Our target is a Nudix hydrolase domain-containing protein from Pseudomonadota. The site is made mostly of loops, bordered by strand and helix residues, and mixes hydrophobic side chains with charged ones.

Here is the target: MPAPALRPGCAALAVMVRGDRVLLVRRANPPDAGLWGFPGGRIEWGETAASAAARELAEETGIQGTPGAVLPVIEAMDRAADGTVRHHYLMVPVLCRWLAGEGAPADDALEVGWFTAGDLETVATQLSDCVAEVAGLAFQAAHAD

And here is our starting design, a helical minibinder of 63 residues: QGTFEQWLAENFSEDQQAEILQAQADMIQAGKDMLRGGSKQDAKRALAAFREALRRLWDKNNQ

Here is the predicted structure of the unmutated complex.
């Protein structure tokens, strides 16, 4: 059988702001093992991005959230030095409003944390790509008049 | 010990853990330096080094 053709994957991110803090998890498994990023994962066949975001949030943290607006799609791509693409996803960030749960790491999340904008600056070198940018948009959306 | 250190102990030898933890320390220090006016380029290099060390050692153990 020939190898399957590679296609970008689709993933959803759960973007939750509570007060002045955004929820992040510390990742297990490459490519971003040990770095902080939004809860999230693959959108399953027949599942909306909103449903995937809420599901992944619960699976990774135990927190229940109501999905709402979608933020701009981001592209996650990891290239080797020789140009080979090792990882390629279109990521759909979904704002999630907190319903219940305080958070505990589960599934492929090693740690759960709540970060202010200042915290994100302090740990900037420990964030997955685009986390600071998406968090900024989320804070703006949460604080809009 | 955080959960990250436990995950390292489960997946890497002591020498591999030491290499990853040193790269993490360098990454954290570069972030602190950047907040005090240090090089953003150095911080980017330290993050890239951490990601590559962890990916290389993971691939070595899980091929």
């Amino acid at each position: 059988m020939p190898a399957p053709a590679l296609r970008p994957g689709c993933a959803a991110l759960a973007v939750m702001v509570r007060g002045d803090r955004v929820l992040l998890v510390r990742r297990a498994n490459p490519p971003d093992a040990g770095l902080w990023g939004f809860p999230g994962g693959r959108i399953e066949w027949g599942e909306t991005a909103a449903s995937a975001a809420a599901r992944e949030l619960a699976e990774e943290t135990g927190i229940q959230g109501t999905p709402g607006a979608v933020l701009p799609v981001i592209e996650a791509m990891d290239r080797a030095a020789d140009g080979t693409v090792r990882h390629h996803y279109l990521m759909v960030p979904v704002l999630c409003r907190w319903l219940a749960g305080e958070g505990a790491p589960a599934d492929d999340a090693l740690e759960v944390g709540w970060f202010t904008a200042g915290d994100l600056e302090t740990v900037a070198t420990q964030l997955s790509d685009c986390v600071a940018e998406v968090a900024g948009l989320a804070f703006q959306a949460a604080h809009a008049d | 010990q955080g959960t990250f250190e436990q995950w390292l102990a489960e997946n890497f030898s002591e020498d591999q853990q030491a290499e990853i933890l040193q790269a993490q320390a360098d990454m954290i220090q570069a972030g602190k330096d950047m907040l005090r006016g240090g090089s953003k380029q150095d911080a980017k290099r330290a993050l890239a080094a951490f990601r590559e060390a962890l990916r290389r050692l993971w691939d070595k153990n899980n091929q």

All the structures and effects we discuss are computed predictions, and real binding may differ.

## Position 51, R to H

Binder R51, on the third helix, forms salt bridges with target D32 and D129 and rests against target L35. Consider R to H at position 51, which is predicted to worsen binding greatly. The model cannot place this mutant reliably. Histidine is shorter and mostly neutral, so it probably serves these aspartates poorly. We keep the starting design.

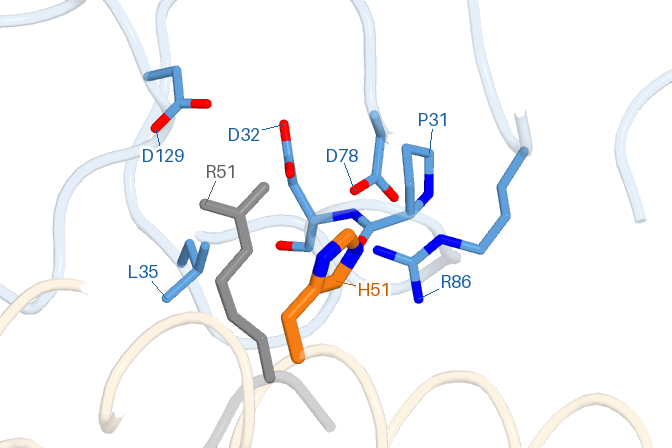
R to H at position 51, with the old side chain gray, the new one orange, and target residues including D32, L35 and D129 blue. In every panel, a dashed line is a polar contact in that particular model; a bond that most other predictions lack is treated as absent in the text.

## Position 24, Q to E

Binder Q24 only grazes target R26. With Q to E at position 24, predicted affinity roughly matches the best design so far. The glutamate makes a salt bridge with R26, but perhaps that only repays the cost of shedding water. We keep Q24.

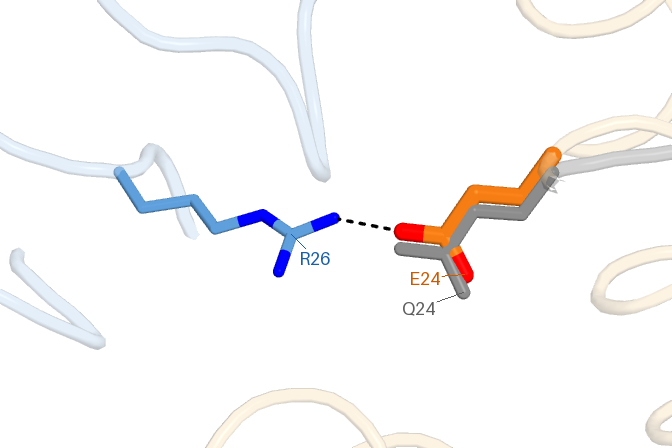
Q to E at position 24, beside target R26.

## Positions 7 and 28

Binder W7 lies against target A28, A33 and L110, and binder I28 against target Q126. As a result of W to R at position 7 and I to V at position 28, much of the predicted affinity is lost. No dependable complex emerges. A charge in that hydrophobic patch is a plausible cause, though we cannot separate the mutations. Neither is kept.

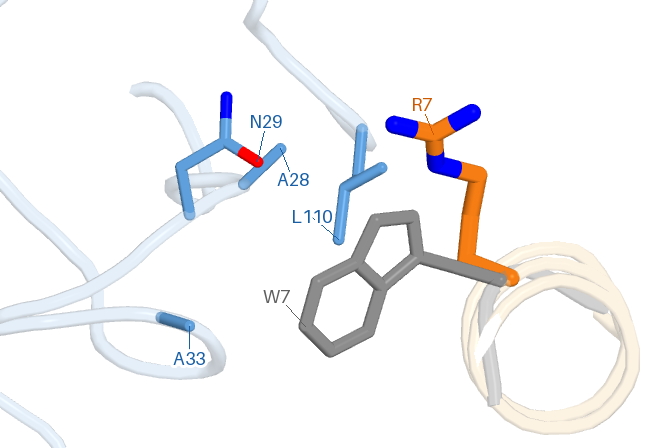
W to R at position 7, laid onto the earlier pose, with target A28, A33 and L110.

## Positions 27 and 55

Binder M27 touches target L35 and T125, and its backbone hydrogen bonds to T125. Binder R55 sits near target R86, another positive charge. Per the model, binding after M to H at position 27 and R to D at position 55 moves sharply downward. The binder's placement becomes uncertain. Lost methionine packing could be responsible, as could the new negative charge, and we drop both mutations.

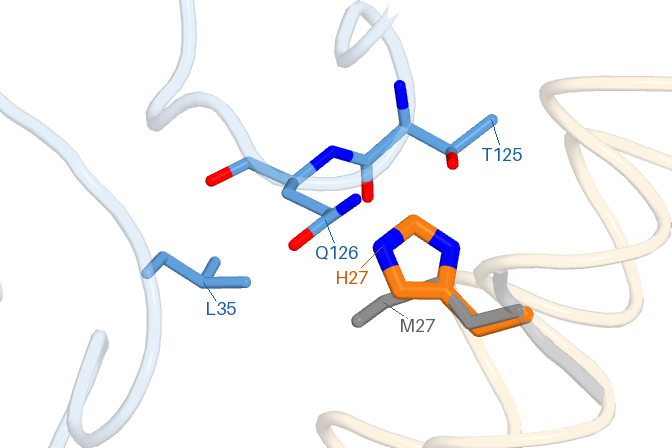
M to H at position 27, laid onto the earlier pose, with target L35, T125 and Q126.

## Position 51, R to K

Back to binder R51, which bridges target D32 and D129. Consider R to K at position 51, which is expected to improve binding. Lysine keeps the salt bridge to D32 and the contact with target L35, but gives up D129. Retaining a long, positive side chain likely matters, although the contacts don't explain why lysine beats arginine. This becomes the best design so far.

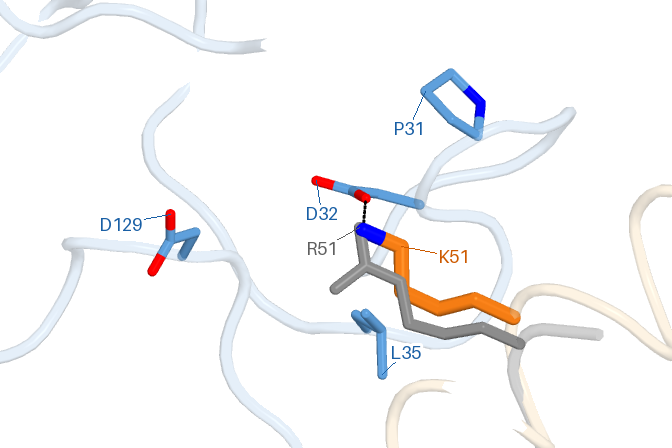
R to K at position 51, with target P31, D32, L35 and D129.

## Position 55, R to G

Binder R55 now leans on target R86 despite their like charges. With R to G at position 55, computed affinity is about level with the best design so far. Glycine hardly reaches R86, so lost packing may cancel relief from repulsion. R55 stays.

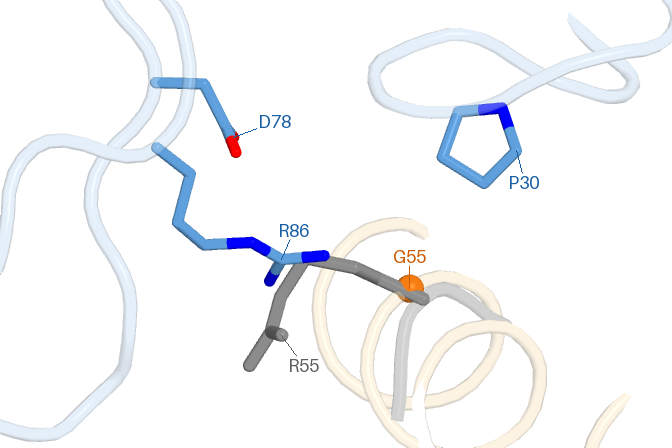
R to G at position 55, with target P30, D78 and R86.

## Positions 4 and 28

Binder F4 covers target R26 and G34, while binder I28 meets target Q126. As a result of F to D at position 4 and I to R at position 28, predicted affinity falls steeply. The model finds no convincing arrangement. Trading two hydrophobic side chains for charges probably spoils the packing, though either mutation could dominate. We keep neither.

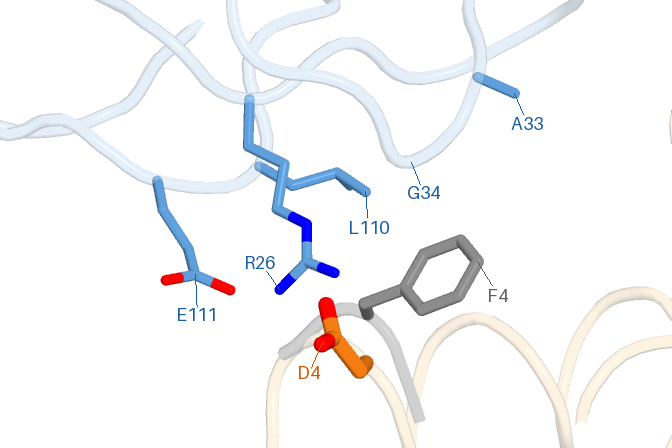
F to D at position 4, laid onto the earlier pose, with target R26, G34 and L110.

## Position 51, K to G

Binder K51 pairs with target D32 and lies along target L35. Per the model, binding after K to G at position 51 moves far downward. There is no trustworthy complex to inspect, but glycine offers neither the charge nor the hydrocarbon stem, which likely explains the loss. We retain K51.

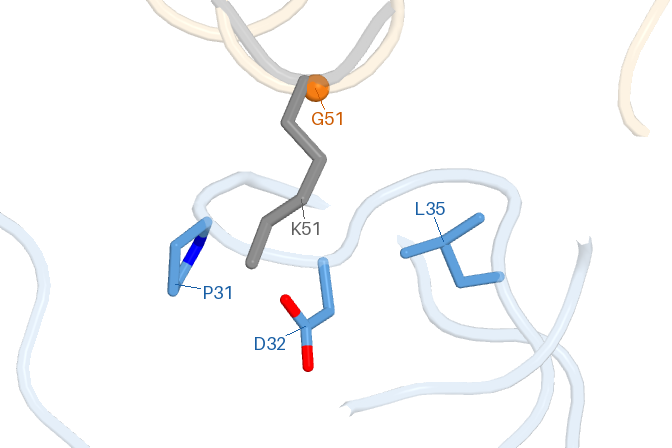
K to G at position 51, laid onto the earlier pose, with target P31, D32 and L35.

## Position 3, T to A

Binder T3 hydrogen bonds to target E111 and the backbone of target L110, and also packs against E111. Consider T to A at position 3, which is predicted to leave binding about the same. Alanine keeps only the packing, suggesting that those hydrogen bonds add little. We continue with T3.

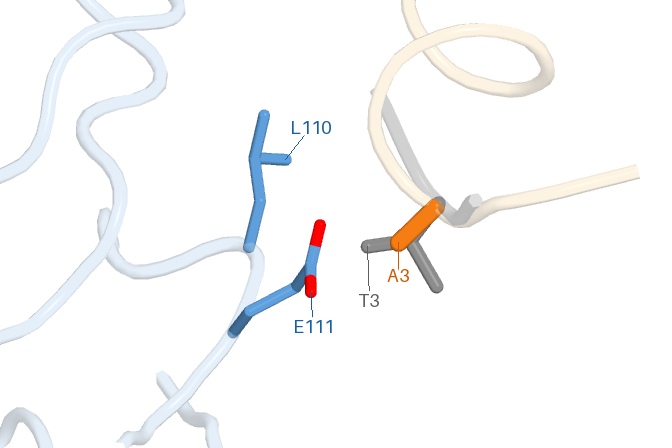
T to A at position 3, with target L110 and E111.

## Position 47, L to K

Binder L47 makes a hydrophobic contact with target L35. With L to K at position 47, predicted affinity increases greatly over the best design so far. The lysine runs along target T125, hydrogen bonds to the backbone of target L127, and forms a salt bridge with target D129.

Remember that D129 lost its salt bridge when binder position 51 became lysine. Now each of the two aspartates has its own lysine, which probably contributes to the gain. We carry K47 forward.

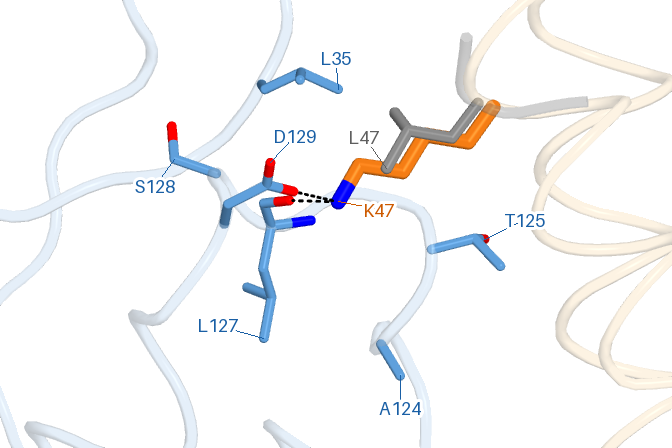
L to K at position 47, with target L35, T125, L127 and D129.

## Position 47, K to Y

Binder K47 now engages target T125, L127 and D129. As a result of K to Y at position 47, a great deal of modelled affinity is lost. The prediction no longer settles on a clear binding mode. Tyrosine cannot make the salt bridge, and its ring may fit poorly against this loop. K47 stays.

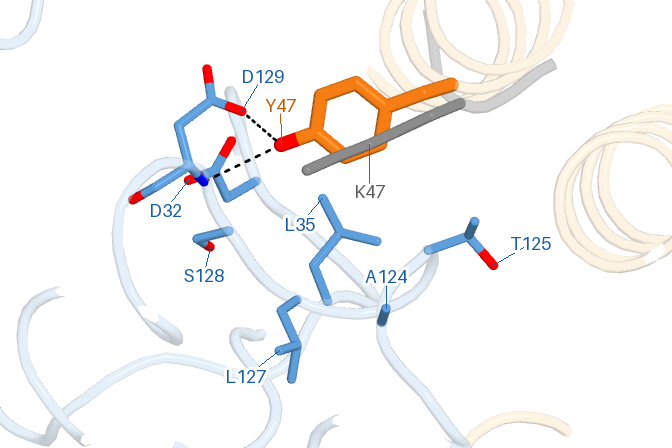
K to Y at position 47, with target T125, L127 and D129.

## Position 7, W to F

Binder W7 spans target A28, A33 and L110. Per the model, binding after W to F at position 7 moves downward. Phenylalanine still reaches A28 and L110 but misses A33, so the larger ring system seems to cover this patch better. We keep W7.

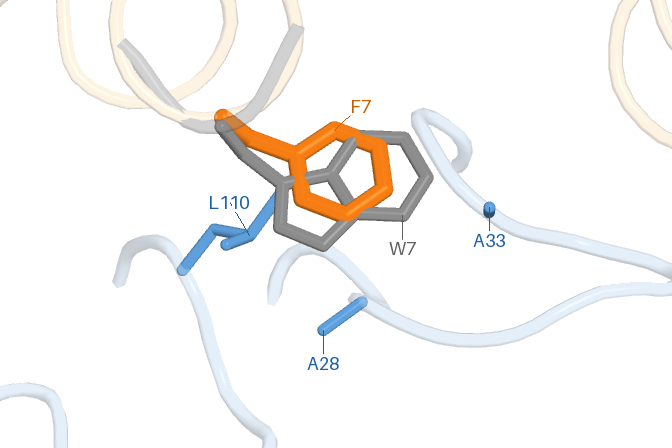
W to F at position 7, with target A28, A33 and L110.

## Position 58, W to V

Binder W58 rests on target P30. Consider W to V at position 58, which is expected to worsen binding. Valine still touches P30, but elsewhere binder W7 loses target A33. A broad aromatic face suits a proline ring, and here it may also help seat the binder against the whole loop. W58 remains.

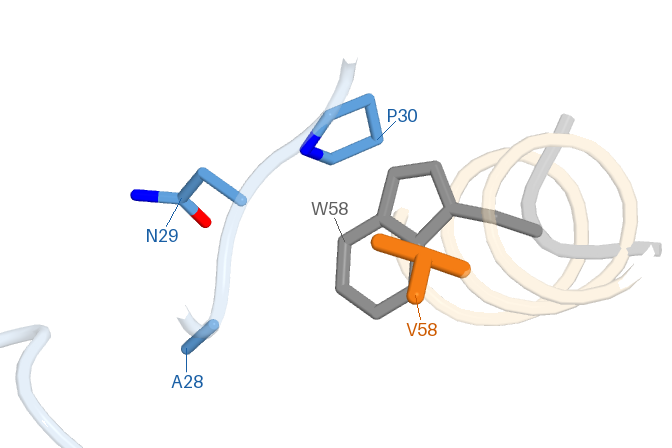
W to V at position 58, with target A28, N29 and P30.

## Positions 43 and 55

Binder A43 just brushes target T125. In the best design so far, binder R55 contacts target P30 and R86 and makes a salt bridge with target D78. With A to T at position 43 and R to G at position 55, predicted affinity decreases sharply.

Threonine packs against T125, but glycine retains only a faint contact with R86, and binder E52 loses its salt bridge to that arginine. Glycine was tolerated earlier, when R55 had no bridge to D78. It may cost more now, or threonine may shift the helix; this pair cannot tell us. Neither is kept.

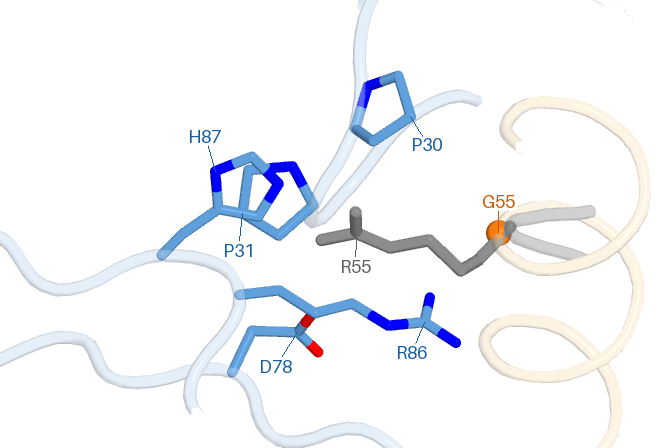
R to G at position 55, with target P30, P31, D78 and R86.

## Positions 3 and 55

Binder T3 both packs against and hydrogen bonds to target L110 and E111, while binder R55 still meets target P30, D78 and R86. As a result of T to P at position 3 and R to Q at position 55, predicted affinity is gained.

Proline keeps the packing without the hydrogen bonds, and glutamine only skims target P30 and P31. Proline often suits the start of a helix, and glutamine removes a like charge beside R86, at the price of the D78 bridge. Either could be helping, and we carry both forward.

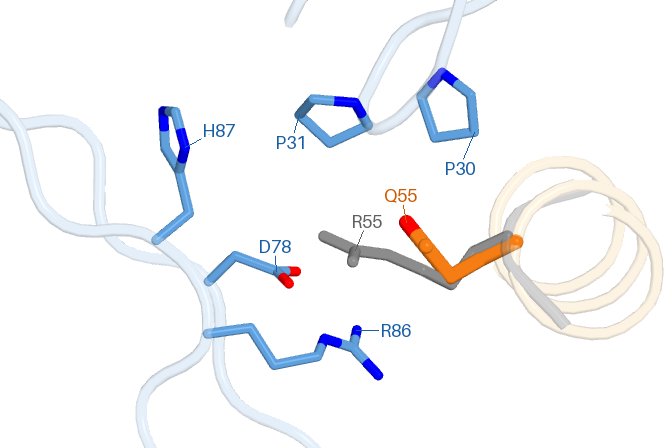
R to Q at position 55, with target P30, P31, D78 and R86.

## Position 54, L to V

Binder L54 sits against target A33. Per the model, binding after L to V at position 54 moves neither clearly up nor down. The shorter valine scarcely reaches A33, so this contact appears to matter little. We leave L54 in place.

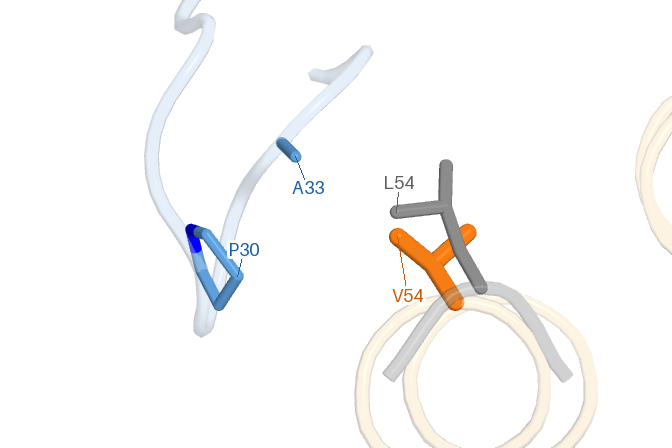
L to V at position 54, with target P30 and A33.

## Positions 28 and 51

Binder I28 touches target Q126, and binder K51 engages target D32 and L35. Consider I to K at position 28 with K to H at position 51, which together are predicted to worsen binding. K28 maintains the Q126 contact, while H51 exchanges the lysine's contacts for a hydrogen bond to target D78. Losing the D32 salt bridge is the likelier cause, given the other mutants at 51, though K28 may contribute. We adopt neither.

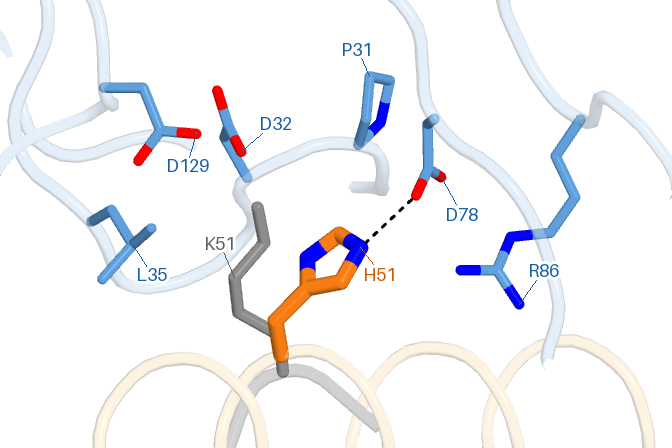
K to H at position 51, with target D32, L35 and D78.

## What the target wants

The best design overall carries P3, K47, K51 and Q55. It is predicted to bind far better than the start, with a confidently modelled interface.

Here is its sequence: QGPFEQWLAENFSEDQQAEILQAQADMIQAGKDMLRGGSKQDAKRAKAAFKEALQRLWDKNNQ

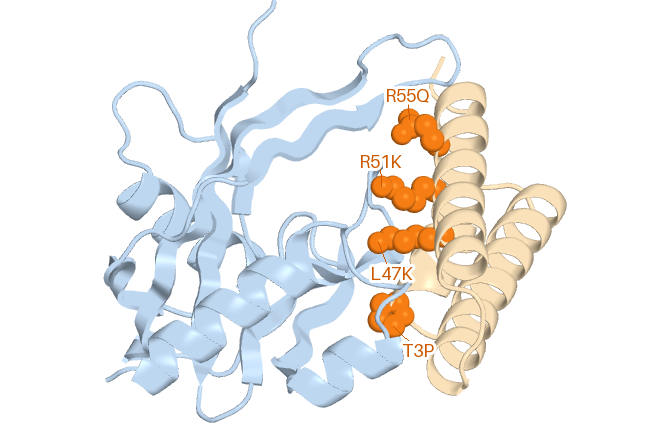
The whole final complex, with the target pale blue, the binder pale orange, and side chains that differ from the start as orange spheres.

Above all, the predictions favor long, positive side chains facing the target's aspartates: lysine at binder position 47 for target D129 and the L127 backbone, and lysine at binder position 51 for target D32. They also favor tryptophan at binder position 7, over target A28, A33 and L110, and at position 58, against target P30.

Binder F4, on target R26, G34 and L110, and binder M27, on target L35, T125 and Q126, look worth keeping hydrophobic, though we see them changed only in pairs. Binder P3 and Q55 are likewise favored only as a pair. There is some latitude at binder positions 3, 24 and 54, where a contact can come or go with little predicted effect.

The predictions argue against giving up the positive charge at binder position 47 or 51, shrinking either tryptophan and, more tentatively, putting a charge at binder position 4 or 7.